The target was the MIP18 family-like domain-containing protein.

Target sequence: MNENERIKKEVISVLRQIYDPEIPVSVYDLGFIYDVAVENGNVKIAMTLTVPGCPLHQMITKQVEQGVRAIGGVKDVEVALTFDPPWTPDRITEEGKKLLRSYGYRI

Starting minibinder sequence: QILKNAFTFFLNIDGYLIVLQFFRFKSGKEELNVYIPNEDSMSKKERKKVMKKIKKEIKKKRKEFEKEYPQ

Modelled complex:
């Protein structure tokens, strides 16, 4: 029980350090992470991305896989890209909005 | 409808965050969503100016979408 919760918390910490290549806000704080599931050291992450016009979307998913795989107790990582439901700005976290404002966005 | 492609752009127009979403469904139908989170703070004059710029960006980004995901 606590091991899965520890791994999930560490996954979220990793996701807060992986930034969108166009917007300097983490994939977590932009609201791109739809779900994090941990079961017996197996981590499955459902996420979305803004990027078909950027060839770097594979790099983002690889950063997620590598960062999460480095967590103690993680045996395997699967990153599932999804567009259902469609992402909306309401998913941006309060910290994400704070960061966007610091970069000069009126949000 | 079953989604085939999606393309989301974050824009800074006069300091406002603007989000453009282009969807292409497997049927071939396309949809554009425009989000302006802080739209209510705009004056009437400012809104007209921003909307004109948004229309120009939509044309530009649609070309980028079609280039990346040709039909």
């Amino acid at each position: 029980m606590n091991e899965n919760e520890r791994i999930k918390k560490e996954v979220i910490s990793v996701l807060r350090q992986i930034y969108d290549p166009e917007i300097p806000v983490s994939v977590y704080d932009l609201g791109f992470i739809y779900d994090v599931a941990v079961e017996n050291g197996n981590v499955k992450i459902a996420m979305t991305l803004t990027v078909p016009g950027c060839p770097l979307h594979q790099m983002i998913t690889k950063q997620v896989e590598q960062g999460v795989r480095a967590i103690g107790g993680v045996k395997d990582v699967e990153v599932a890209l999804t567009f259902d439901p469609p992402w909306t700005p309401d998913r941006i976290t309060e910290e994400g909005k704070k960061l966007l404002r610091s970069y000069g966005y009126r949000i | 409808q079953i989604l085939k492609n999606a393309f989301t752009f974050f824009l800074n127009i006069d300091g406002y965050l603007i989000v453009l979403q282009f969807f292409r469904f497997k049927s071939g139908k396309e949809e554009l969503n425009v989000y302006i989170p802080n739209e209510d703070s705009m004056s009437k004059k400012e809104r007209k100016k921003v909307m004109k710029k948004i229309k120009k960006e939509i044309k530009k980004k649609r070309k980028e979408f079609e280039k990346e995901y040709p039909q």

Nothing was measured in the laboratory; all structures and all effects on binding were predicted by a model.

Applied to the starting sequence, the first parent, V19S was predicted to disfavor binding. V19, on the binder's second strand, had rested against target W87, and with serine there the model could not place the binder reliably. A small hydroxyl-bearing side chain was probably a poor replacement for valine's hydrocarbon surface beside an indole ring. Valine was retained.

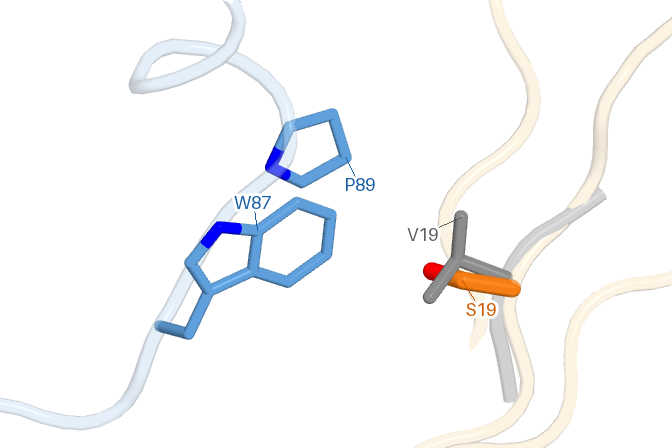
V19S laid onto the parent's pose near target W87 and P89, with the old side chain in gray, the new one in orange and target residues in blue. These views use one predicted model apiece and draw its polar contacts as dashes; the description keeps to bonds found in a majority of the models.

Next to the parent sequence, the N12R mutant was predicted to bind worse. N12, on the binder's first strand, had lain against target Y105. The mutant had no dependable bound structure, so the contacts offered no explanation, although arginine's broad guanidinium group may have been hard to accommodate. The substitution was dropped.

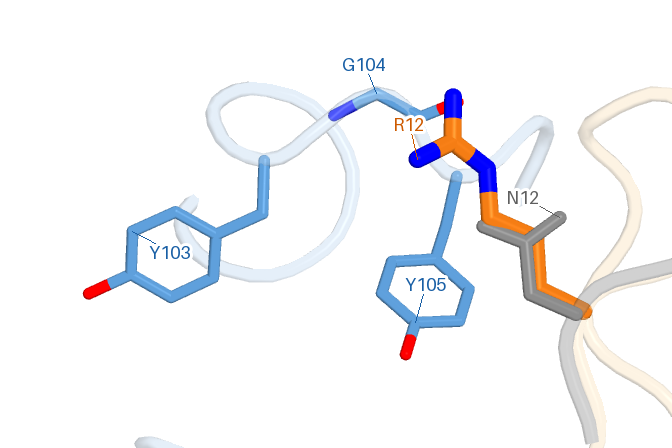
N12R beside target Y103, G104 and Y105.

Relative to the parent sequence, Q21L was expected to weaken binding. Binder Q21, on the second strand, had formed a hydrogen bond to the backbone of target W87. Leucine's side chain cannot make that bond, which may explain why the mutant's position on the target became uncertain. Glutamine stayed.

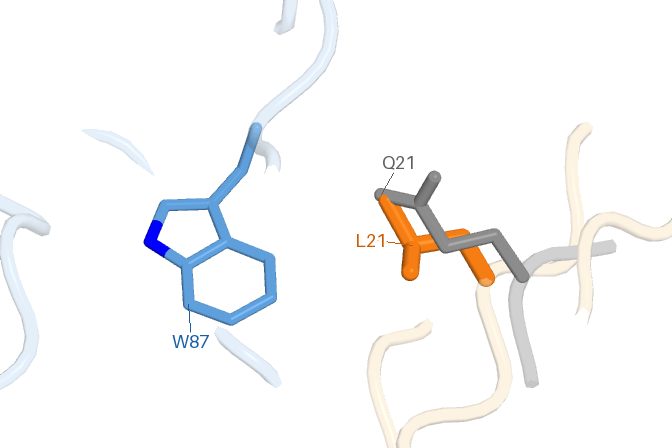
Q21L with target W87.

As a variant of the parent sequence, F7M+N12K was a stronger binder in the model. On the binder's first strand, F7 had covered target P52 and G53, whereas methionine only grazed P52. Lysine at binder position 12 preserved the contact with target Y105 and added a hydrogen bond to the backbone of target Y103. Nearby, binder D14 gained a backbone hydrogen bond to target R106. A slender chain delivering an amino group to a backbone carbonyl was a plausible source of the gain, but the two substitutions were not tested separately. The double mutant became the parent sequence.

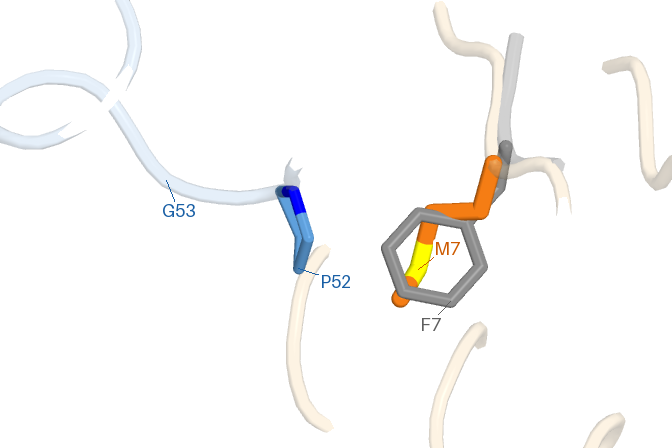
F7M beside target P52 and G53.

For the K12Q+Y16Q mutant, the prediction was poorer binding. Binder Q12 still lay against target Y105, but its hydrogen bond went to the backbone of target G104 instead of Y103. On the second strand, binder Q16 touched target R106 without the hydrogen bond that tyrosine had supplied. Either change could have been responsible, and a new contact between binder Y69 and target V51 did not compensate. Neither substitution was kept.

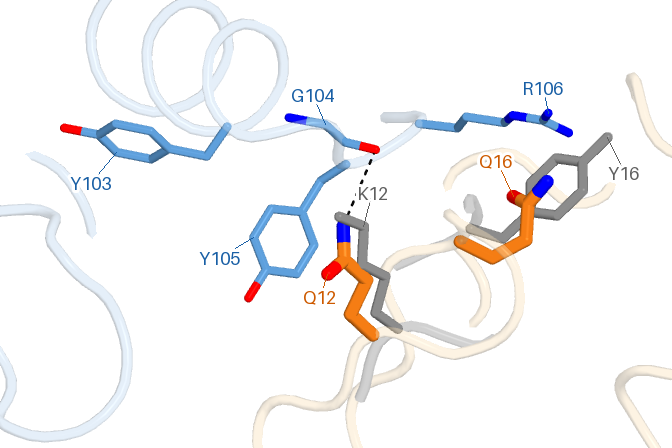
K12Q+Y16Q with target Y103, G104, Y105 and R106.

The computed verdict on K12T was greatly worsened binding. Where lysine had engaged target Y103 and Y105, threonine gave no trustworthy complex. Its short, branched side chain probably could not extend along the tyrosine ring to reach the target backbone. Lysine remained in place.

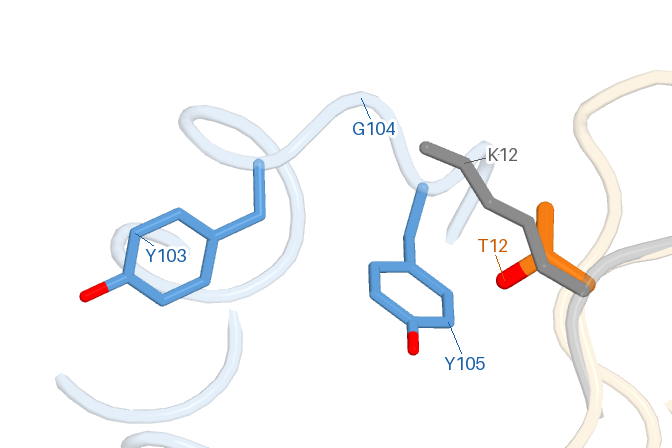
K12T laid onto the parent's pose, with target Y103, G104 and Y105.

Applied to the parent sequence, F10A strongly disfavored predicted binding. F10 had projected from the binder's first strand into a largely nonpolar cluster of target I23, L30, T50 and W87. Alanine's single methyl group presumably left most of that space unfilled, and the model no longer settled on a binding arrangement. The mutant was discarded.

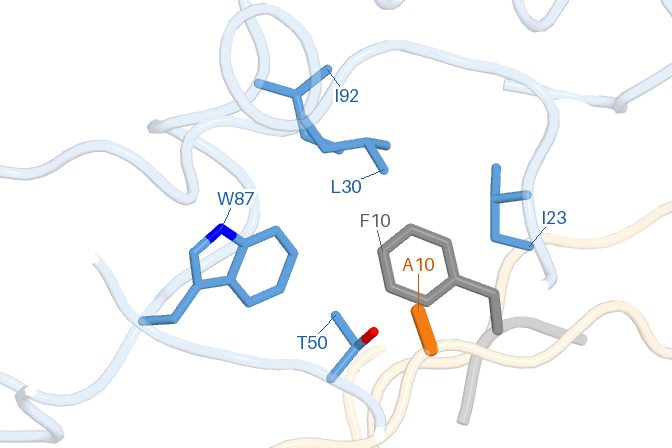
F10A among target I23, L30, T50, W87 and I92.

Next to the parent sequence, the Y35I mutant bound far worse in the model. Y35, on the binder's third strand, had rested on target T88 and P89, while the mutant could not be positioned with any certainty. Aromatic faces associate well with proline rings, and isoleucine, although hydrophobic, probably lacked the flat surface and reach to do the same. Tyrosine was retained.

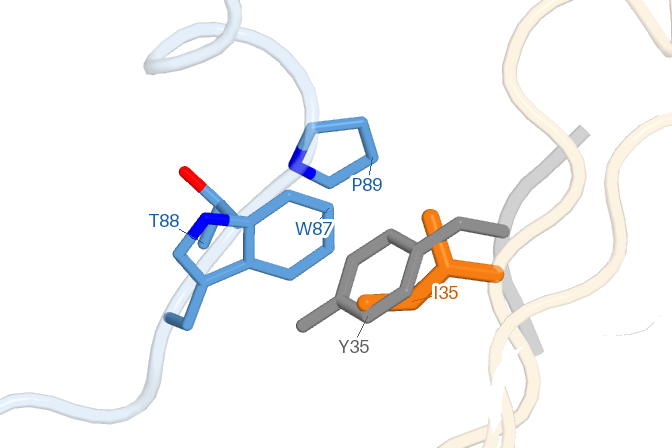
Y35I beside target W87, T88 and P89.

Relative to the parent sequence, K12Y was expected to bind much more weakly. No reliable structure showed what replaced lysine's contacts with target Y103 and Y105. Taken with the threonine and arginine results, this suggested that neither length nor a hydrogen-bond donor was sufficient, and that the site suited a narrow, flexible chain with a compact charged tip. The parent sequence was unchanged.

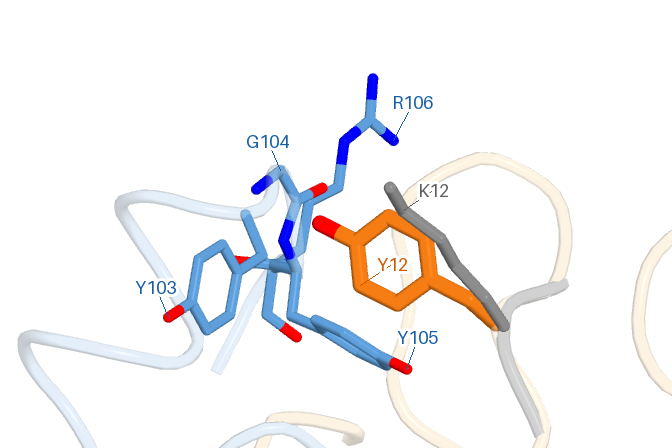
K12Y laid onto the parent's pose, with target Y103, G104, Y105 and R106.

As a variant of the parent sequence, L3I+L17Q was predicted to be a far weaker binder. In the starting complex, L3 in the binder's N-terminal loop had touched target F83, and L17 on its second strand had met target Y105. Both contacts persisted in the parent, but the mutant's placement was unresolved. Putting a polar amide against an aromatic ring was the more drastic chemical change, though the altered branching at binder position 3 could also have contributed. Both substitutions were dropped.

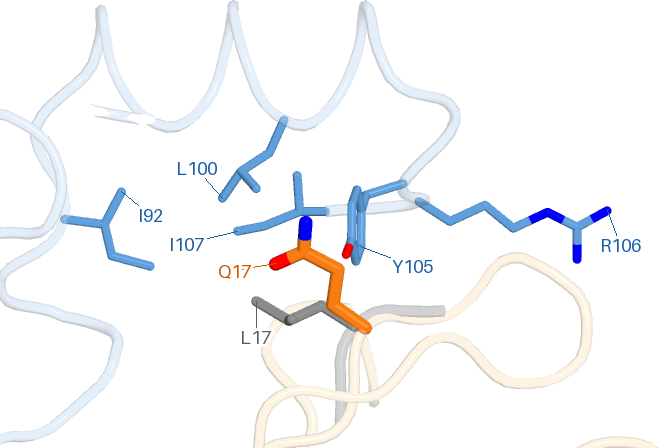
L17Q laid onto the parent's pose, among target I92, L100, Y105, R106 and I107.

With F10L, the model pointed to better binding. Leucine maintained the contacts with target I23, T50 and W87 but no longer reached target L30, and binder Y35 lost its contact with target T88. The contacts alone therefore did not explain the gain. Given the alanine result, the site appeared to need substantial nonpolar bulk, which leucine may have supplied with an easier fit than a rigid ring. F10L entered the parent sequence.

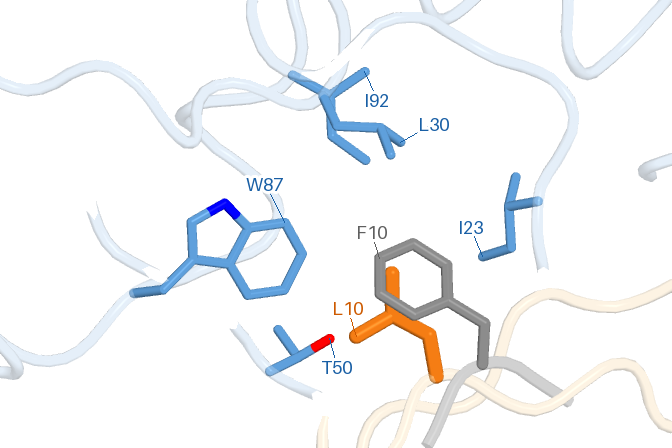
F10L among target I23, L30, T50, W87 and I92.

The verdict on Y16N was that predicted binding held about steady. Asparagine kept a hydrogen bond to target R106 but gave up the ring's packing against it, and the salt bridge from binder E46 to that arginine disappeared. In exchange, binder L17 formed a main-chain hydrogen bond with R106, while binder L3 and Y35 regained contact with target F83 and T88, respectively. The gains and losses apparently balanced, and the parent kept tyrosine.

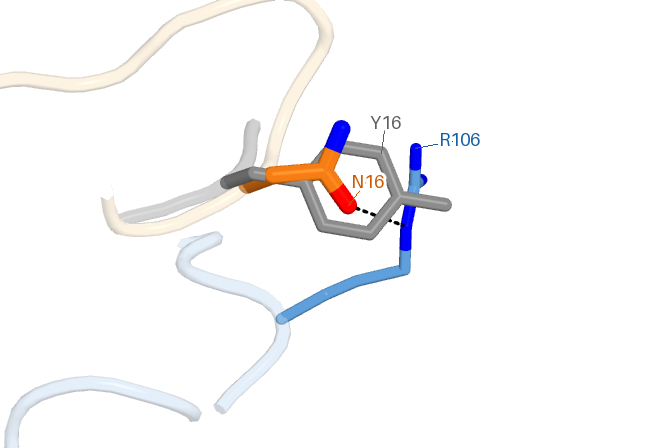
Y16N with target R106.

Applied to the parent sequence, D40E+K49E was essentially neutral for computed binding. Binder position 40 lay in a loop and position 49 in the helix, and neither engaged the target consistently before or after substitution. Binder L3 and Y35 again picked up target F83 and T88, without evident benefit. Even a charge reversal seemed tolerable outside the interface. The pair was not carried forward.

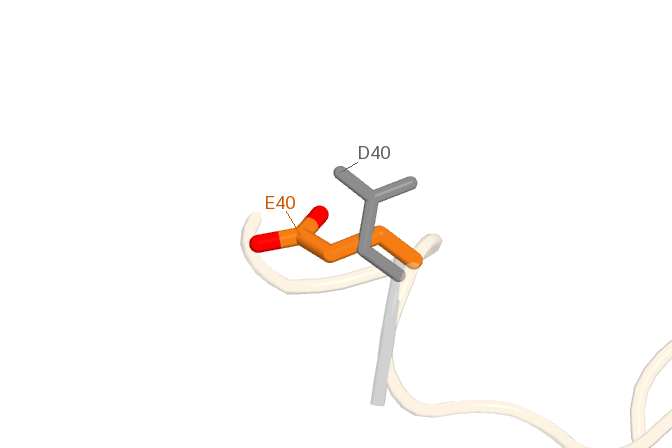
D40E, with no target residue near enough to be drawn.

Next to the parent sequence, the F23M mutant was predicted to bind better. Phenylalanine and methionine at this position on the binder's second strand both lay against target P86, so no new partner accounted for the difference. The flexible thioether chain may have adapted more closely to the proline. This mutant became the parent sequence.

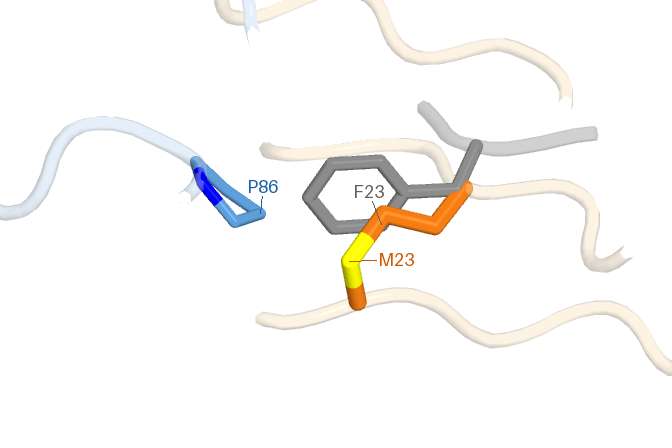
F23M beside target P86.

Relative to the parent sequence, A6I was expected to bind more tightly. Alanine on the binder's first strand had only brushed target F83, whereas isoleucine made contact with both F83 and P86 of the target. The main-chain hydrogen bond between binder T8 and target T50, seen in the starting complex, also returned. The larger side chain probably filled a nonpolar gap, and its β-branching may have steadied the strand. A6I was carried forward.

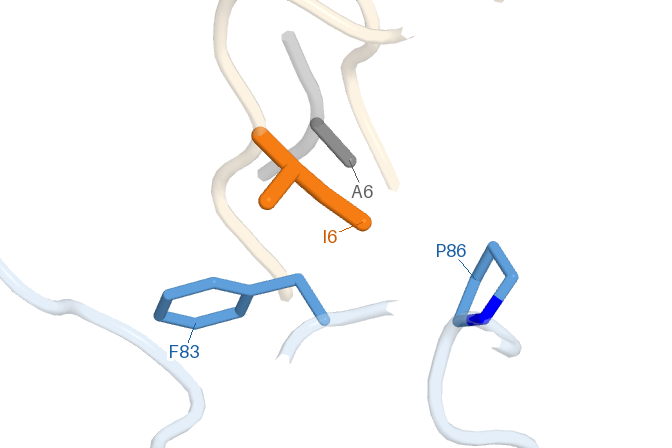
A6I with target F83 and P86.

As a variant of the parent sequence, Y35F+P37V was about equally effective in predicted binding. Phenylalanine rested on target T88 and P89 as tyrosine had, and valine in the following binder loop reproduced proline's contacts with target P89 and I107. Unless opposing effects cancelled, neither the tyrosine hydroxyl nor the binder's proline ring was essential. The parent sequence stood.

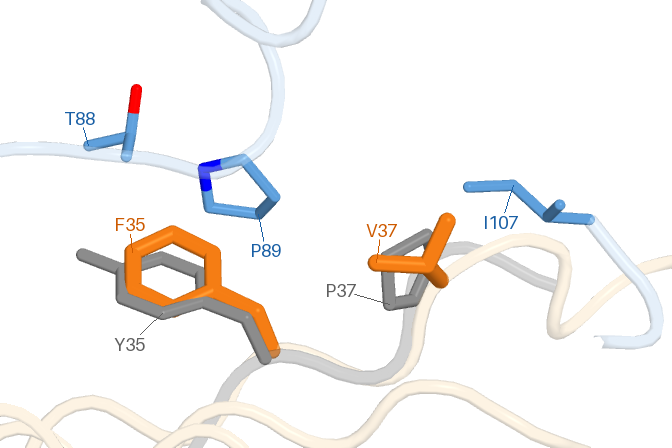
Y35F+P37V beside target T88, P89 and I107.

For L17H, the model indicated much poorer binding. Binder L17 had nestled against target Y105 and I107, and histidine yielded no well-defined complex. Its flat, polar imidazole was probably a poor match for these hydrophobic neighbors, a reading consistent with the earlier double mutant containing L17Q. Leucine was kept.

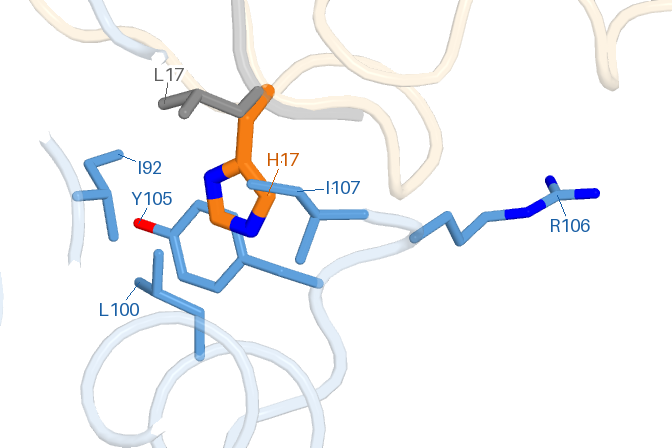
L17H laid onto the parent's pose, among target I92, L100, Y105, R106 and I107.

The computed verdict on Y35W was little change in binding. The indole met target T88 and P89 just as tyrosine had. Since tyrosine, phenylalanine and tryptophan were all accommodated while isoleucine was not, an aromatic face seemed to matter more than its exact size. Tyrosine stayed in the parent sequence.

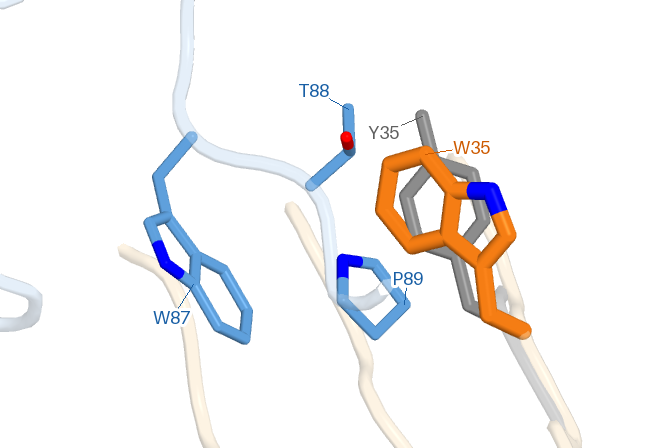
Y35W beside target W87, T88 and P89.

Applied to the parent sequence, V19E was predicted to disfavor binding severely. Binder V19 had touched both W87 and P89 of the target, but glutamate retained only P89. Losing the tryptophan contact and bringing a carboxylate into nonpolar surroundings probably both carried a cost. As with serine, a polar group did not stand in for valine, and the substitution was rejected.

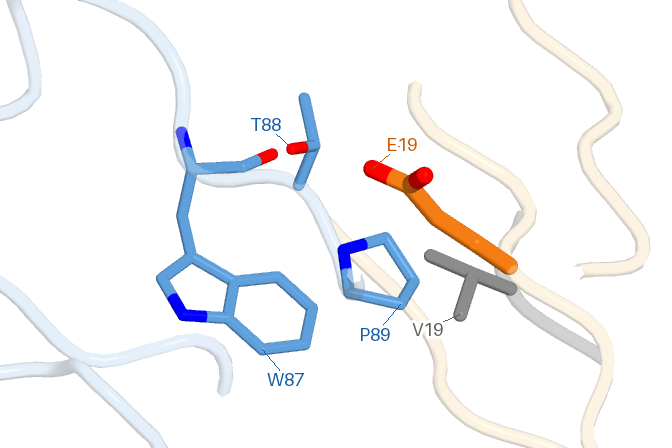
V19E with target W87, T88 and P89.

The best design overall carried A6I+F7M+F10L+N12K+F23M and was predicted to bind far better than the starting sequence, through a confidently modelled interface.

Final minibinder sequence: QILKNIMTFLLKIDGYLIVLQFMRFKSGKEELNVYIPNEDSMSKKERKKVMKKIKKEIKKKRKEFEKEYPQ

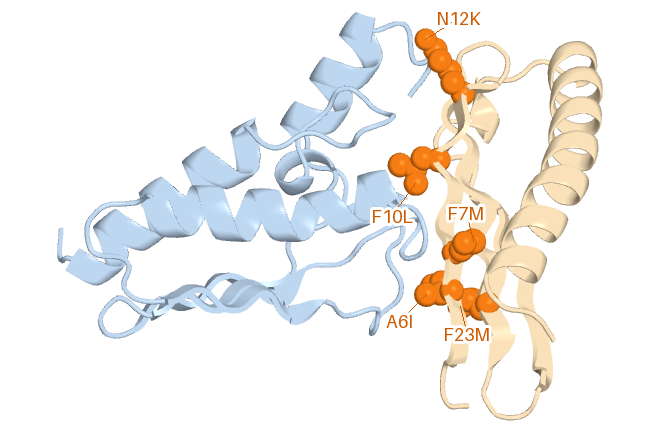
The whole final complex, with the target in pale blue, the binder in pale orange and the side chains that differ from the start as orange spheres.

For this target, the predictions favored binder strands presenting well-fitted nonpolar side chains. Leucine at binder position 10 met target I23, T50 and W87, valine at 19 met target W87 and P89, and leucine at 17 met target Y105 and I107. Isoleucine at binder position 6 and methionine at 23 suited the patch formed by target F83 and P86, while binder position 35 called for an aromatic ring over target T88 and P89. Binder M7 ended up against target V51, although its own contribution was never isolated.

The favored polar contacts were largely with the target's backbone, from binder K12 to Y103, from binder Q21 to W87, and from the main chains of binder T8 and G15 to T50 and R106. Binder Y16, N38 and E46 also gathered around target R106, with asparagine an acceptable alternative at 16. Within the binder, the predictions argued against polar or charged residues at 17 and 19, truncation to alanine at 10, an aliphatic replacement at 35, loss of the hydrogen-bonding side chain at 21, and arginine, threonine or tyrosine at 12.